The target is a bacterial plasmid stabilization protein.

Target sequence (its residues carry no prefix): MSQIVWLPDALMDVERLRAFLQEKNPKAAARAGQTLRDGASALAGFPQIGRPMNDGSERRELFLPFGAGAYVLRYRINGDTVVIIRVWHSKEKREA

Starting antibody Fv (heavy chain H: and light chain L:, each numbered sequentially): VH: QVQLQESGPGLVKPSQTLSLTCSFSGFSIATSDYIYGWIRQPSGKGLEWLAYISWDDDKDYNPSLKSRLTISKDTSKNQVSLKITSVTAADTAVYFCARMDPIAAAYWGQGTLVTVSS VL: DIQMTQSTSSLSASVGDRVTITCRASQRVNKFLAWYQQKPGKAVKLLIYYASSLQSGVPSRFSGSGSGTDYTLTISSLQQEDFATYFCQQSYNLPLTFGQGTKLEIK

All structures and effects on binding described here are computed predictions, not measurements.

## Variant 1: H:Asp58→Ser

In the starting design, which is the first reference, H:Asp58 of CDR-H2 forms a salt bridge with the target's Arg60. Serine comes out ahead in the prediction, and the variant becomes the reference.

The serine only grazes Gln48. Elsewhere, H:Asp33 gains contact with Pro52, and L:Ser91 leaves Phe46. Since H:Asp56 also pairs with Arg60, a second carboxylate may not repay the cost of shedding its water.

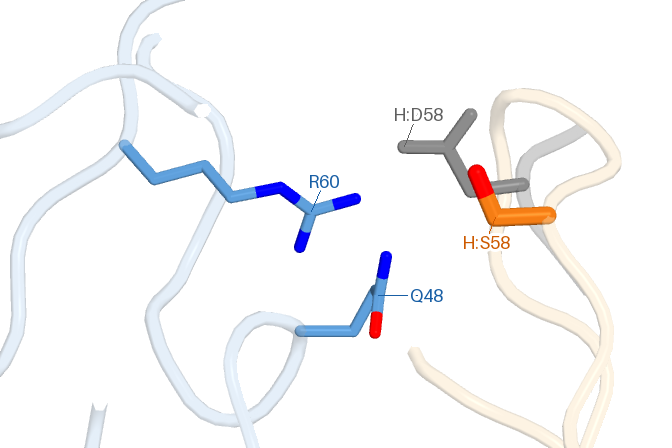
H:Asp58→Ser beside Gln48 and Arg60, with the old side chain gray, the new one orange and target residues blue. Only one of the repeated predictions is pictured each time, with dashes for its possible hydrogen bonds; some don't hold up in repeat predictions, and the text doesn't count them.

## Variant 2: L:Phe32→Met

L:Phe32 of CDR-L1 rests on a nonpolar patch formed by Gly39, Ala42, Ile49, Leu62 and Leu64. With methionine, the design falls behind the reference. Of those contacts only Ala42 remains, suggesting that a flexible chain covers the patch less well than a flat ring.

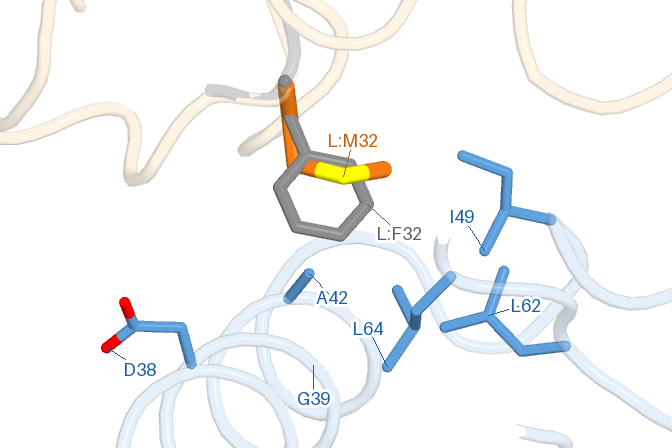
L:Phe32→Met with the target's Gly39, Ala42, Ile49, Leu62 and Leu64.

## Variant 3: H:Thr31→Ser

H:Thr31 of CDR-H1 just reaches Asn54. The prediction is about level, so the reference stays. Serine is equally peripheral, and although H:Ile35 now meets Ile49 and H:Ser54 hydrogen-bonds to Arg60, the missing methyl seems to matter little.

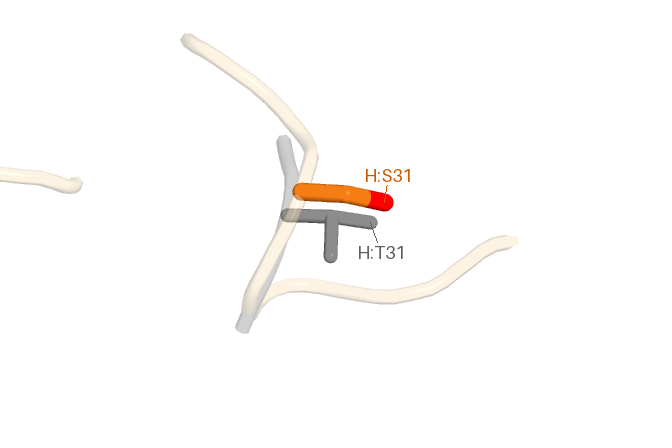
H:Thr31→Ser, with no target residue near enough to draw.

## Variant 4: H:Ser54→Asp + H:Met100→Phe

H:Ser54 of CDR-H2 skims Gln48 and Arg60, while H:Met100 of CDR-H3 lies against Phe46. The pair comes out behind and is dropped.

The aspartate forms a salt bridge with Arg60, but the phenylalanine finds no consistent partner. Lost packing on Phe46 may be responsible, or crowding of negative charge near H:Asp56. This variant cannot separate the two.

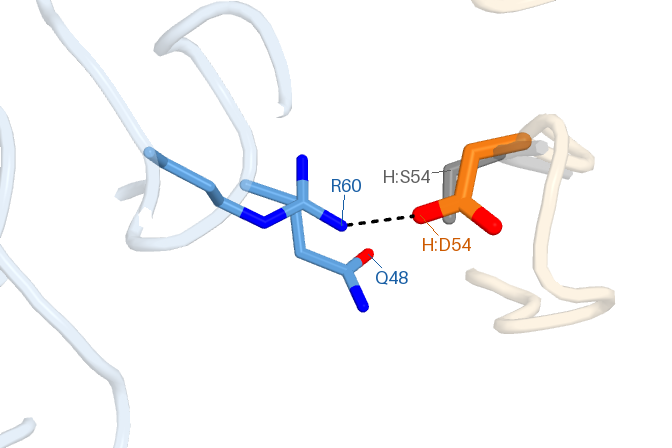
H:Ser54→Asp near the target's Gln48 and Arg60.

## Variant 5: H:Asp33→Ser + L:Ser53→Tyr

H:Asp33 of CDR-H1 sits against Pro52, and L:Ser53 of CDR-L2 only brushes Pro65. The prediction puts this variant far ahead, and both substitutions enter the reference.

H:Ser33 keeps the Pro52 contact, hydrogen-bonds to that residue's backbone, and bonds to Arg51 through its own backbone. L:Tyr53 lies on Pro65 and hydrogen-bonds to the backbone of Phe66 and Gly67. Tyrosine plausibly suits this loop because its ring can cover proline while its hydroxyl reaches the main chain. Neighboring contacts also shift, and neither substitution can take sole credit.

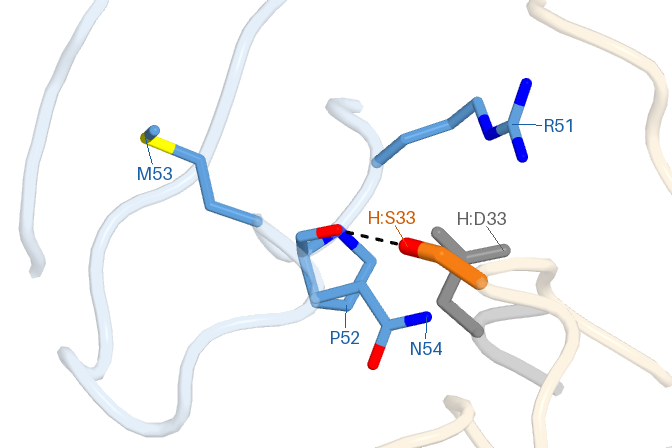
H:Asp33→Ser with the target's Arg51, Pro52, Met53 and Asn54.

## Variant 6: L:Phe32→Tyr

In this reference, L:Phe32 contacts Gly39, Ala42, Ile49 and Leu64. Adding a hydroxyl leaves the design far behind. Tyrosine retains only Ala42 and Ile49, and L:Tyr49 loses Pro65. A polar group is probably costly to bury here and may displace the ring.

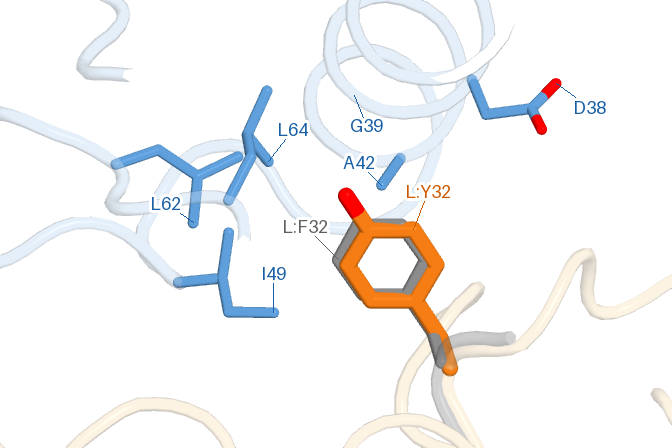
L:Phe32→Tyr facing the target's Gly39, Ala42, Ile49 and Leu64.

## Variant 7: L:Tyr53→Thr

L:Tyr53 covers Pro65 and bonds to the backbone of Phe66 and Gly67. Threonine comes out behind, so tyrosine stays. The shorter side chain scarcely meets Pro65 and makes neither hydrogen bond. This single substitution supports a contribution from the tyrosine itself, probably through its ring and reach.

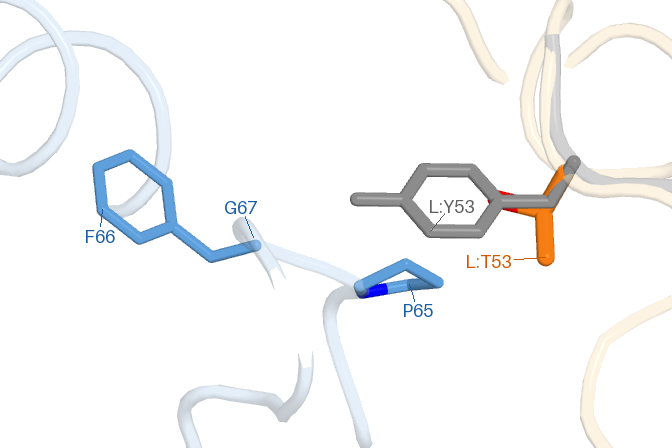
L:Tyr53→Thr beside the target's Pro65, Phe66 and Gly67.

## Variant 8: L:Phe32→Thr

Threonine replaces the ring that spans Gly39, Ala42, Ile49 and Leu64. The variant lands far behind in the prediction. Its placement on the target is too uncertain for contacts to be read, though a small polar residue would be expected to leave much of the patch uncovered.

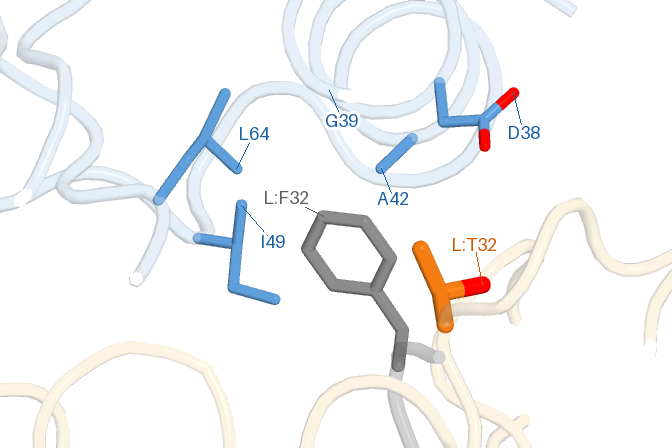
L:Phe32→Thr with the target's Asp38, Gly39, Ala42, Ile49 and Leu64.

## Variant 9: H:Asp60→Ser

H:Asp60 of CDR-H2 makes only glancing contact with Phe46 and Gln48. Serine trails the reference and is not kept. It does form a hydrogen bond to Gln48, so the contacts do not explain the result.

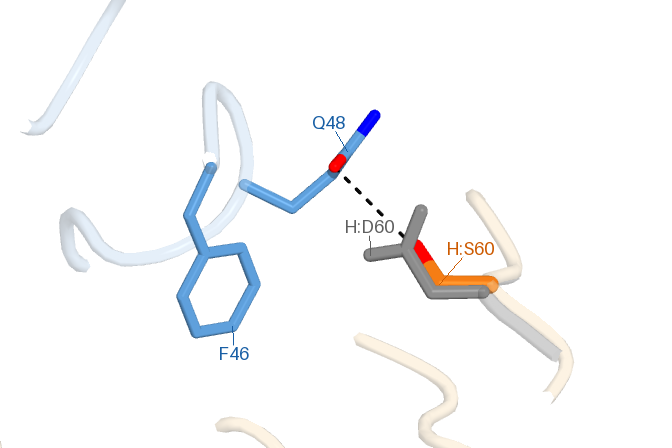
H:Asp60→Ser near the target's Phe46 and Gln48.

## Variant 10: H:Trp55→Ser

H:Trp55 of CDR-H2 leans on Pro52 and Asn54. This variant comes out ahead and becomes the reference.

Serine hydrogen-bonds to Asn54, and the backbone bond to Asn54 passes from H:Thr31 to H:Ser32. H:Ser58 and the H:Lys59 backbone gain bonds to Gln48, while H:Ser33 loses its bond to Pro52. Removing the bulky indole may let the heavy-chain loops settle better against this polar surface.

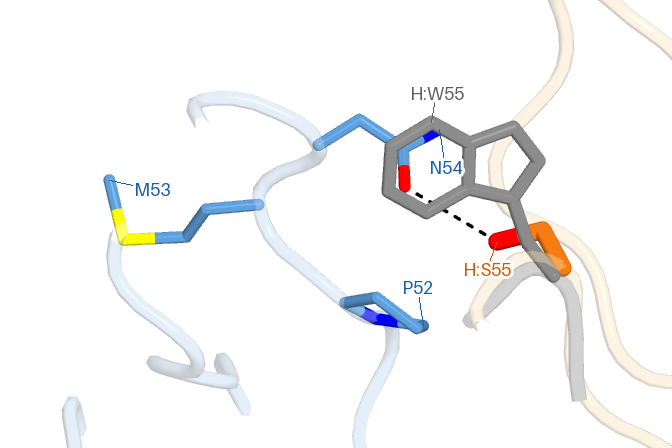
H:Trp55→Ser beside the target's Pro52, Met53 and Asn54.

## Variant 11: L:Phe32→Trp

L:Phe32 still rests on Gly39, Ala42, Ile49 and Leu64. The prediction places tryptophan behind. It reaches Leu62 but gives up Gly39, H:Met100 replaces H:Ile103 against Ile49, and H:Asp60 loses a bond to Gln48. The larger ring appears to fit only by disturbing other contacts.

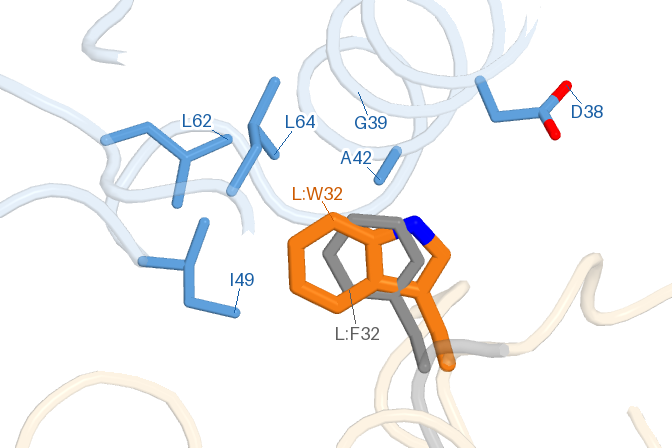
L:Phe32→Trp with the target's Gly39, Ala42, Ile49, Leu62 and Leu64.

## Variant 12: H:Ser32→Thr

H:Ser32 of CDR-H1 bonds to Asn54 through its backbone. Threonine finishes about even with the reference and is not carried forward.

That bond disappears, as do those from H:Ser55 to Asn54 and from the H:Ser33 side chain to Arg51. In exchange, H:Ser33 bonds to the Pro52 backbone, L:Tyr92 bonds to Ser41, and H:Pro102 meets Phe63. The gains and losses seem to cancel.

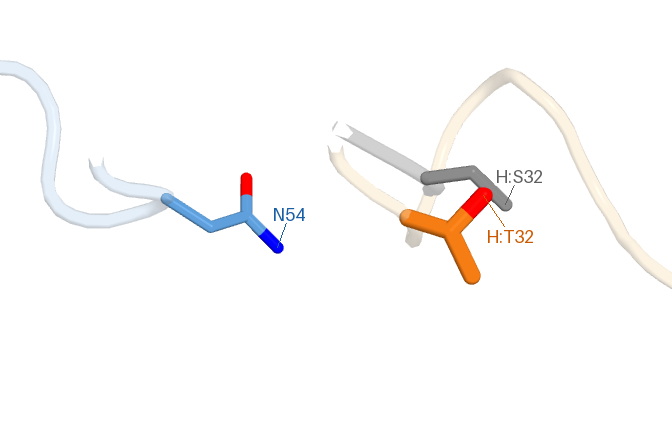
H:Ser32→Thr next to the target's Asn54.

## Variant 13: L:Phe32→Tyr

With H:Ser55 now present, tyrosine again replaces the phenylalanine touching Gly39, Ala42, Ile49 and Leu64. It comes out behind. Gly39 and Leu64 are lost as before, and CDR-H2 also loses hydrogen bonds to Gln48. The same local loss in both backgrounds strengthens the inference that the hydroxyl does not suit the patch.

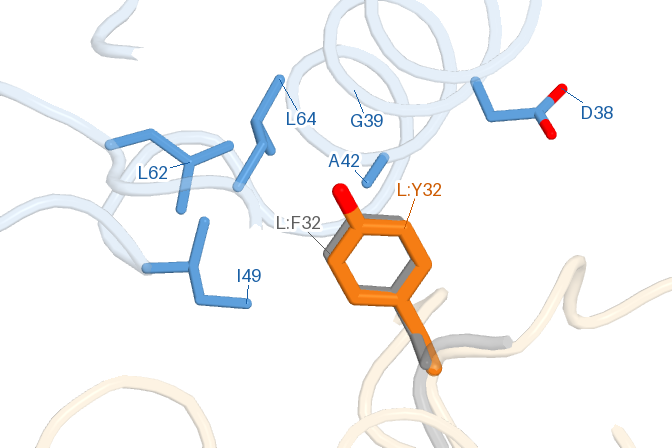
L:Phe32→Tyr among the target's Asp38, Gly39, Ala42, Ile49, Leu62 and Leu64.

## Variant 14: H:Ala30→Ser + L:Asn30→Lys

H:Ala30 of CDR-H1 has no lasting target contact, while L:Asn30 of CDR-L1 sits against Asp38. The prediction is essentially unchanged, and the reference stands.

H:Ser30 also stays out of contact, whereas the lysine adds a salt bridge to Asp38. Elsewhere, bonds to Asn54 give way to bonds to Pro52 and Ser41. The new charge pair may offer little more than the interactions with water it replaces.

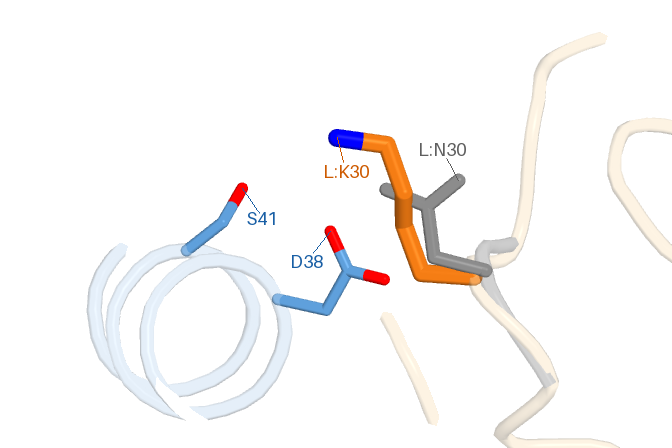
L:Asn30→Lys near the target's Asp38 and Ser41.

## Variant 15: H:Ser55→Ala + L:Asn93→Arg

H:Ser55 hydrogen-bonds to Asn54, and L:Asn93 of CDR-L3 lightly touches Met1 and Gly45. The pair roughly ties with the reference, and neither substitution is kept.

Arginine lies along Met1 and Gly45 and bonds to both the backbone and side chain of Ser41. Alanine merely grazes Pro52, and the CDR-H2 bonds to Asn54 and Gln48 vanish. A light-chain gain may offset a heavy-chain loss, or both may matter little.

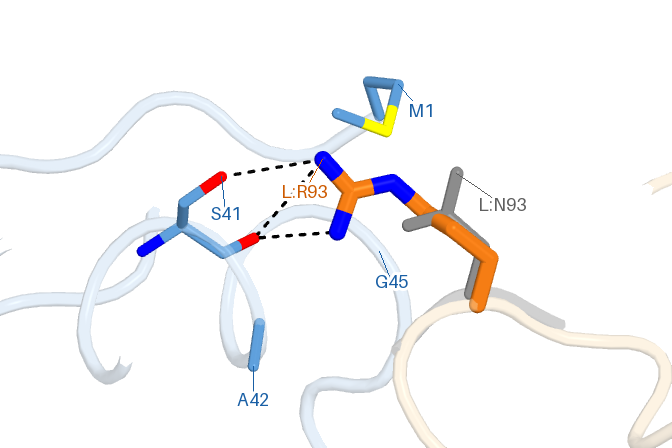
L:Asn93→Arg with the target's Met1, Ser41, Ala42 and Gly45.

## The best design

Variant 10 is the best overall and comes out far ahead of the start in the prediction. It carries H:Asp33→Ser + H:Trp55→Ser + H:Asp58→Ser + L:Ser53→Tyr, and its interface is modelled with confidence.

Final sequence: VH: QVQLQESGPGLVKPSQTLSLTCSFSGFSIATSSYIYGWIRQPSGKGLEWLAYISSDDSKDYNPSLKSRLTISKDTSKNQVSLKITSVTAADTAVYFCARMDPIAAAYWGQGTLVTVSS VL: DIQMTQSTSSLSASVGDRVTITCRASQRVNKFLAWYQQKPGKAVKLLIYYASYLQSGVPSRFSGSGSGTDYTLTISSLQQEDFATYFCQQSYNLPLTFGQGTKLEIK

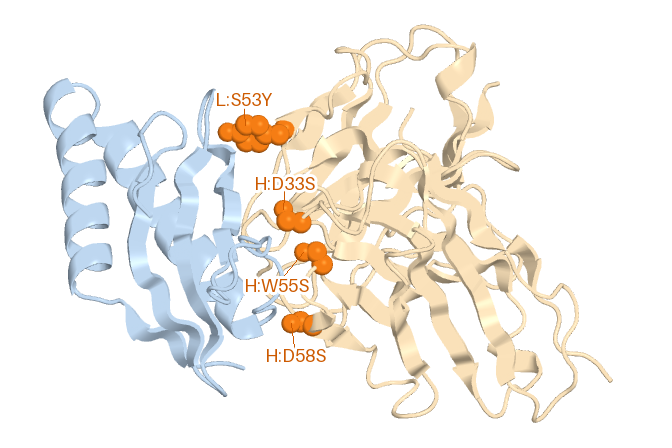
The final complex, with the target pale blue, the binder pale orange and side chains that differ from the start as orange spheres.

## What this target wants

The predictions favor a nonpolar core with phenylalanine at L:32, covering Gly39, Ala42, Ile49 and Leu64. Nearby, H:Met100, L:Leu94 and L:Leu96 meet Phe46, while H:Ile35 and H:Ile103 meet Ile49, though none of these is varied alone. At L:53, tyrosine is favored, with a ring for Pro65 and a hydroxyl for the adjoining backbone.

Toward Gln48, Arg51, Pro52 and Asn54, the predictions favor small side chains: serine at H:55 and H:58, and possibly at H:33. H:Asp56 supplies the salt bridge to Arg60, and aspartate is preferred to serine at H:60.

They argue against methionine, threonine, tyrosine or tryptophan at L:32, a short side chain at L:53, and H:Asp54 combined with H:Phe100. An added salt bridge or hydrogen bond is not in itself enough to improve predicted binding.